Tuning an antibody against a Bradyrhizobium DUF2635 protein

An arginine on a short helix offers a long, positively charged side chain to the antibody studied here. It belongs to the target, a DUF2635 domain-containing protein from an unclassified Bradyrhizobium. Every structure and binding outcome below is computed rather than measured.

Target sequence: MKNVFVKPARDADGNPMLVRDPQTMTPLDPAGEWKPLSQFWSRRLRDADVIEAAASPATVIAPPASPAQPLG

Starting antibody variable domains: VH: EVQLVESGGGVVQPGRSLRLSCAASGFTFSENNMHWVRQAPGRGLEWVAVIFPLGRITHYVDSVKGRFTISRDNSKNTLYLQMNSLRAEDTAVYFCASAIRRGGILEEYWGQGTLVTVSS VL: DIQMTQSPSSLSASVGDRVTITCRASQSISDDLNWYQQKPGKAPNLLIFAANSLQSGVPSRFSGSGSGTEFTLTISSLQPEDFAAYYCLQDNSYPWTFGQGTRLEIK

Modelled complex:
């Protein structure tokens, strides 16, 4: 199954629409996320609830290699 | 004032090639899936192909796979259909179409079509 | 591929009549069924989406029903401007497929 980078479409006021991932129950990040091209996400793309976008290299930040604790 | 305008149709012999264009205006072209749909004279509608915003994801009807290539140039707001190895059965009016969200409402827009005739 | 079978192929009716056009899918397409009207020399125009949702600006005499494999477009009181071809389209899965169409003629 191919993956696609998607972000929410904008509503009439220019705000990101609320689109929840059915597996995690969390809203799609307005900056976009990688999602599988499943039936769910294909329908969101068909209906223009989400749009395909390019993943920006500048916004891809690797998580820490191990859990980091805040100082203090 | 969404507009889709097809061009590039004409009369060609079987086995030849044509490239259709669809000029888009009045919406953010680079964020929308774009479709080609065709209709042979006096016949029904046939969906031909779709291309996603980045141009990497495409789907085609089986009868055109390997012969037709859908593409887009987002810097020119233009959709293309490269049609190679044309056959008489490809004779049709070709429409471009898109579902476009305007003010939160999804609406569907079609061009007026361009005629391709494949005959000896 | 999903085959869409539309009936009747043509239909003749009078102004004021109730008209019904049906479409059958070769496998379940849930409610992913759209109805289009096309007048001669023009691009198709969306009437109904998601099986039973009326598109903005479409007269209320048009309605859709059905789910799964069998779907119906109804025109409750036929008007002279309804002379056209009508098509169903499934958009459940690629490739998308149209029914073969119904030509509606007004007496």

Numbering runs sequentially along each chain. That arginine is target Arg46, with Arg43 and Asp47 nearby in the helix and Ile51 and Glu52 on a strand. Each mutant is built from and compared with the current lead, initially the starting antibody.

1. Should we worry about heavy Phe52 to Pro with heavy Leu54 to Asp? Yes, predicted binding worsens sharply. In the lead, Phe52 rests against target Leu45, while Leu54 lies along target Glu52, Ala53 and Ala54. The mutant has no reliable placement. Proline may distort this CDR-H2 loop, and aspartate may repel target Glu52.

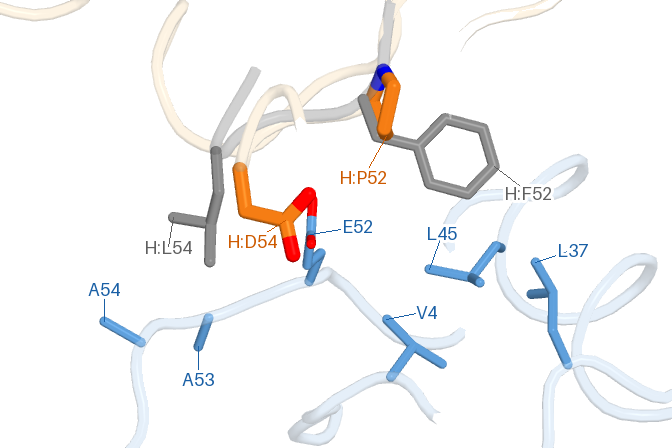
Heavy Leu54 to Asp and Phe52 to Pro, laid onto the earlier pose near target Leu45, Glu52, Ala53 and Ala54, with old side chains gray, new ones orange and target residues blue. In every panel, a dashed line is a polar contact in that particular model; only those that persist from model to model count as bonds in the text.

2. How does heavy Gly103 to Val with light Asp91 to Trp rate? Very harmful, the prediction says. Gly103 only grazes target Ala12, but Asp91 in CDR-L3 forms a salt bridge and a backbone hydrogen bond with target Arg46. Bulky, uncharged tryptophan cannot keep that bridge, which may explain why the mutant finds no dependable fit.

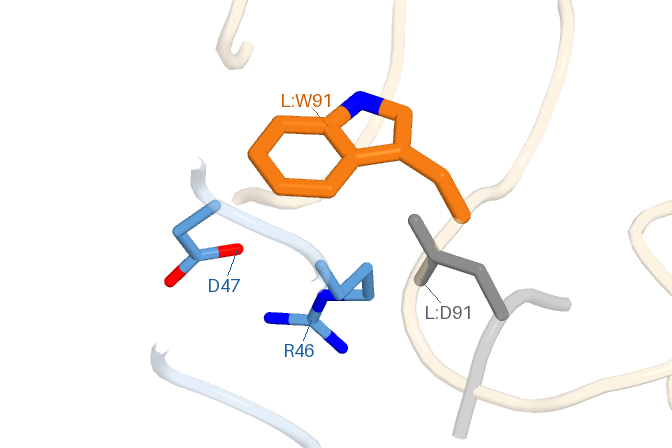
Light Asp91 to Trp beside target Arg46 and Asp47.

3. Does heavy Arg56 to Gly with light Trp96 to Tyr improve, impair or maintain binding? It likely improves it, and becomes the current lead. Arg56's salt bridge to target Glu52 disappears, and Tyr96 only brushes target Arg46, where tryptophan packed against it. These losses do not explain the gain.

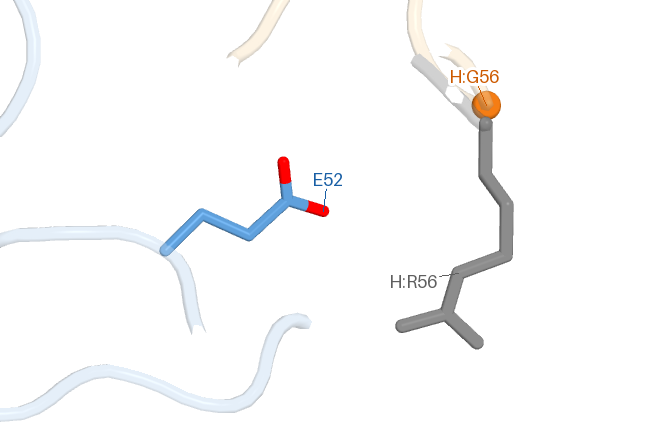
Heavy Arg56 to Gly beside target Glu52.

4. Is heavy Glu31 to Asn with heavy Asn33 to Phe cause for concern? Yes, binding is predicted to fall steeply. In CDR-H1, Glu31 leans on target Ile51, and Asn33 skims target Leu45 and Arg46. A phenyl ring may crowd that spot, though the mutant's placement is too uncertain to tell.

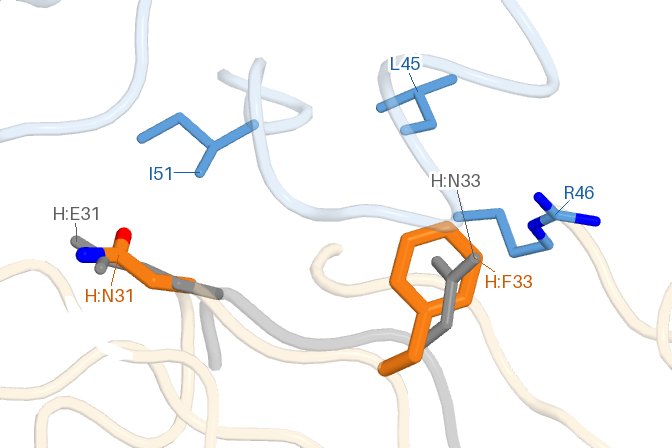
Heavy Asn33 to Phe and Glu31 to Asn near target Leu45, Arg46 and Ile51.

5. What should we make of heavy Glu31 to Ile with light Asp91 to Trp? Most likely it does severe harm. The lead's contacts with target Ile51 and Arg46 give way to an unsettled complex. Two failures now share Trp91, casting suspicion on it without clearing either partner mutation.

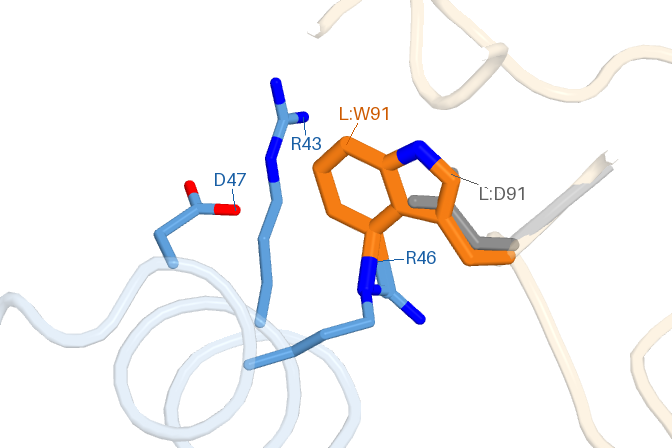
Light Asp91 to Trp near target Arg43, Arg46 and Asp47.

6. Will heavy Ala99 to Lys with heavy Leu106 to Ile help, hurt or change little? It likely helps, and both mutations carry forward. Lys99 in CDR-H3 gains a salt bridge to target Asp47, perhaps outweighing its closeness to positive target Arg46. Ile106 touches Asp47 more lightly than leucine did, and heavy Arg101 loses its hydrogen bond to that residue's backbone.

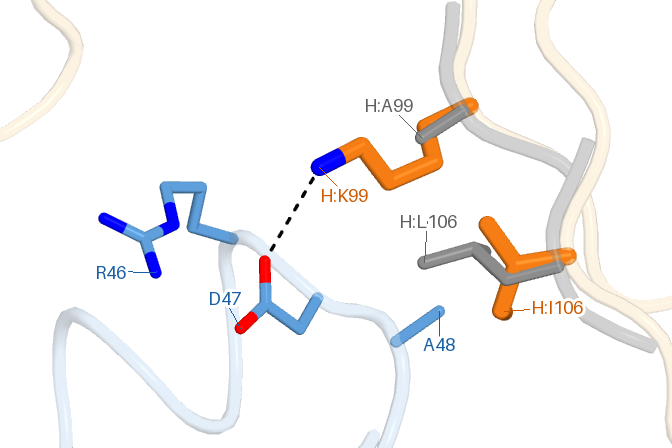
Heavy Ala99 to Lys and Leu106 to Ile near target Arg46, Asp47 and Ala48.

7. Might heavy Arg102 to Leu with light Tyr96 to Asp wreck binding? No, it should enhance it, and this mutant takes the lead. Heavy position 102 makes no lasting target contact either way. Asp96 turns a glancing touch on target Arg46 into a salt bridge, the plausible source of the gain. Light Asp32 gives up its Arg46 bridge, and both it and light Asp91 engage target Arg43 more closely.

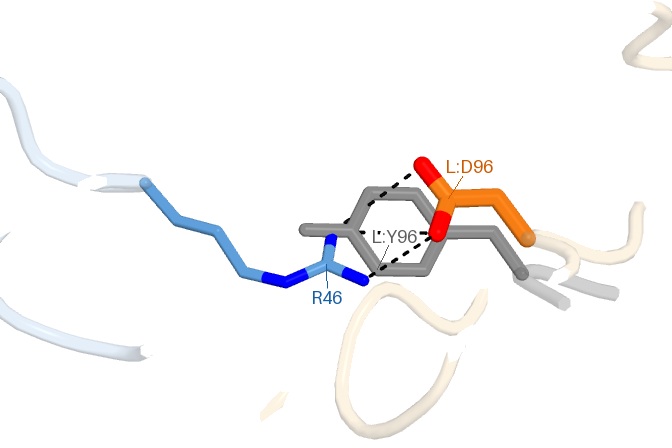
Light Tyr96 to Asp beside target Arg46.

8. How does reverting heavy Lys99 to Ala and heavy Ile106 to Leu rate? Neutral, most likely, so the lead stands. The salt bridge to target Asp47 goes, but so does an awkward approach to target Arg43. Leu106 packs against Asp47 again, and heavy Arg101 regains its hydrogen bond there. A pair that helped earlier seems dispensable in this setting.

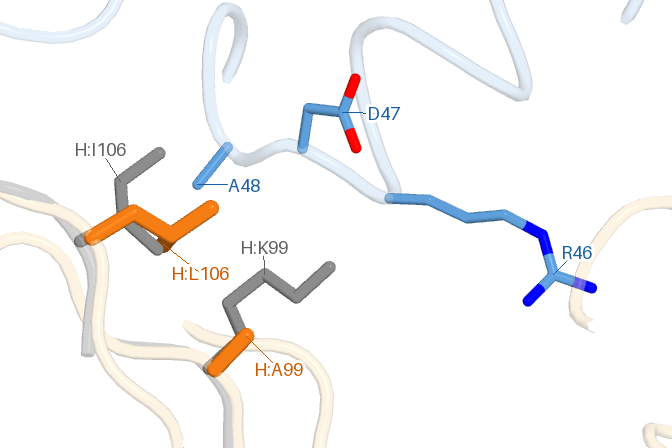
Heavy Lys99 to Ala and Ile106 to Leu near target Arg46, Asp47 and Ala48.

9. Is binding better, worse or unchanged with heavy Asn33 to Tyr and heavy Arg101 to Asn? Likely far worse. Tyr33 gains packing against target Leu45. Asn101 keeps the hydrogen bond to target Ala48's backbone, but loses arginine's salt bridge to target Asp49 and its contact with target Met17. That loss is a plausible cause, though an aromatic at heavy 33 has now accompanied two steep declines.

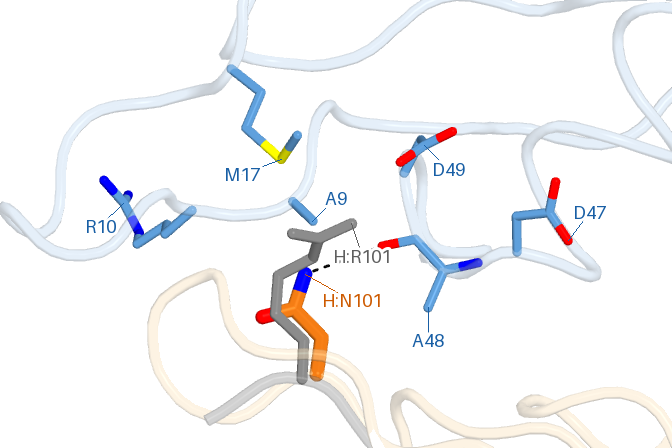
Heavy Arg101 to Asn near target Met17, Ala48 and Asp49.

10. Should heavy Lys99 to Ile with light Asp32 to Lys make us uneasy? Yes, binding is predicted to worsen. Ile99 drops the bridge to target Asp47, while Lys32 in CDR-L1 swaps attraction to target Arg43 for repulsion. Since the Ala99 mutant coped without that bridge, the charge reversal is the likelier culprit.

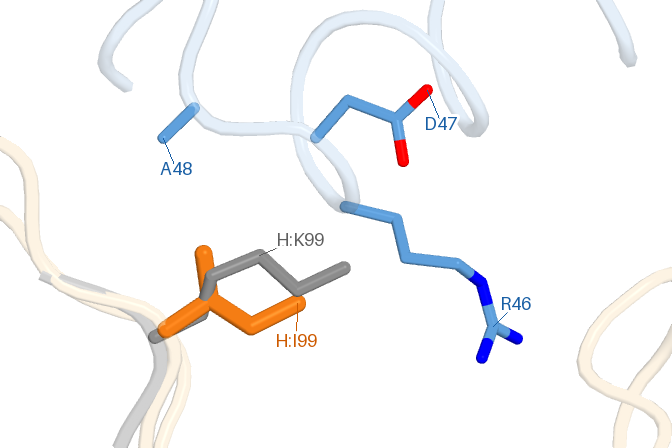
Heavy Lys99 to Ile near target Arg46, Asp47 and Ala48.

11. What is the verdict on heavy Glu31 to Asp with heavy Gly56 to Asp? Probably neutral for binding, and neither is kept. The shorter Asp31 still rests on target Ile51. Gly56 merely skimmed target Lys2, whereas Asp56 sits near the like-charged target Glu52, apparently at little cost.

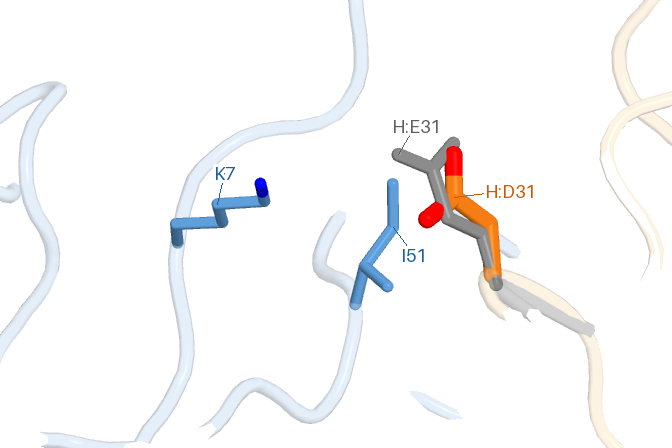
Heavy Glu31 to Asp near target Lys7 and Ile51.

12. Does heavy Phe52 to Ile with heavy Gly104 to Ser strengthen, weaken or preserve binding? It likely weakens it greatly. Ile52 packs against target Glu52, as phenylalanine does in the lead. Gly104 grazes target Arg10, Asp11 and Ala12, while serine reaches only Ala12. Such small changes leave the drop unexplained, although the aromatic ring or glycine's flexibility may matter.

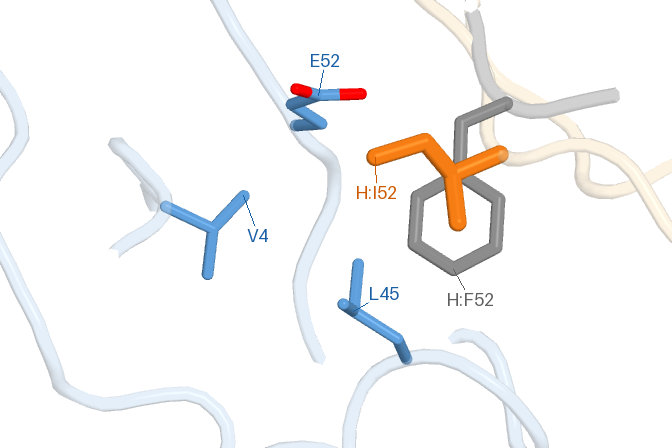
Heavy Phe52 to Ile near target Val4, Leu45 and Glu52.

13. Need we fear heavy Lys99 to Arg with light Asn92 to Tyr? No, predicted binding stays about level, and the lead is unchanged. Arg99 reproduces lysine's bridge to target Asp47 and its closeness to target Arg43. Tyr92 turns a faint touch on target Gln39 into packing and a backbone hydrogen bond, without evident benefit.

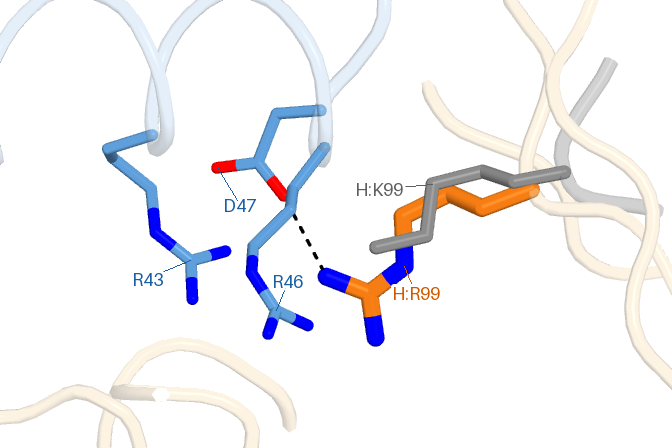
Heavy Lys99 to Arg near target Arg43, Arg46 and Asp47.

14. How should we rate light Tyr94 to Asn with light Asp96 to Glu? Very harmful, most likely. In the lead, Tyr94 packs against target Arg46 while Asp96 pairs with its charge. Neither replacement holds any steady target contact. Glutamate keeps the charge, so the difference may lie in its extra length or in losing the neighboring ring.

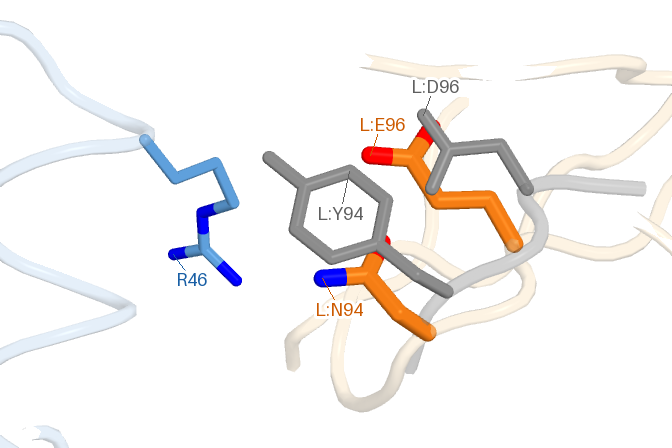
Light Tyr94 to Asn and Asp96 to Glu beside target Arg46.

15. Does heavy Glu31 to Asp with heavy Gly103 to Trp raise, lower or maintain binding? It likely maintains it, and is not adopted. Asp31 again meets target Ile51. Trp103 grazes target Ala12 just as glycine does, suggesting spare room here and pointing further toward light Trp91 as the trouble in mutant 2.

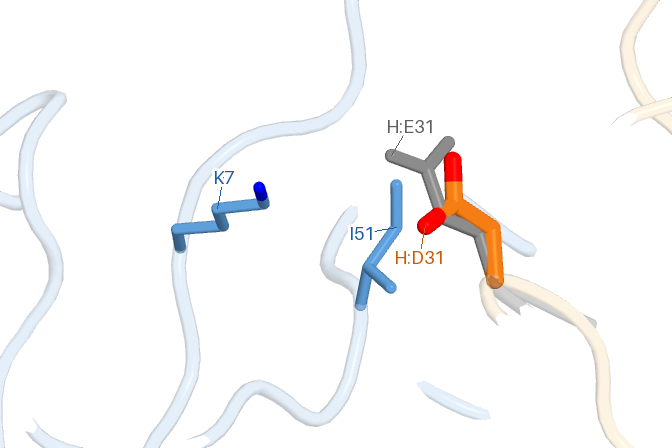
Heavy Glu31 to Asp near target Lys7 and Ile51.

The best design is mutant 7, with a confidently modelled interface and predicted binding far better than the start. It carries heavy Gly56, Lys99, Leu102 and Ile106, plus light Asp96.

Final sequences: VH: EVQLVESGGGVVQPGRSLRLSCAASGFTFSENNMHWVRQAPGRGLEWVAVIFPLGGITHYVDSVKGRFTISRDNSKNTLYLQMNSLRAEDTAVYFCASKIRLGGIIEEYWGQGTLVTVSS VL: DIQMTQSPSSLSASVGDRVTITCRASQSISDDLNWYQQKPGKAPNLLIFAANSLQSGVPSRFSGSGSGTEFTLTISSLQPEDFAAYYCLQDNSYPDTFGQGTRLEIK

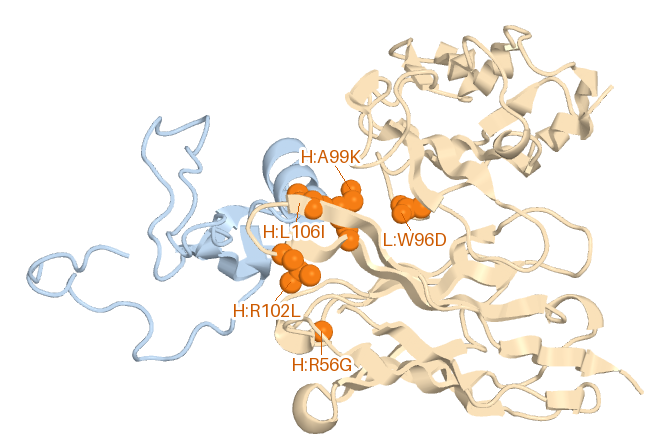
The final complex, with the target pale blue, the antibody pale orange and side chains that differ from the start as orange spheres.

The predictions favor an acidic light chain facing the target's helix: Asp32 and Asp91 toward Arg43, and Asp96 with aromatic Tyr94 against Arg46. On the heavy chain, they favor Arg101 reaching target Asp49 and Met17, and hydrophobic Phe52, Pro53 and Leu54 around target Glu52. Either acid suits heavy 31 against target Ile51. Heavy Lys99 pairs with target Asp47 but appears optional, and heavy 103 accepts bulk.

They discourage a positive charge at light 32, tryptophan at light 91, aromatics at heavy 33, and replacing heavy Phe52, heavy Arg101 or the light Tyr94 and Asp96 pair. Because the mutations came in pairs, each single-position preference remains an inference.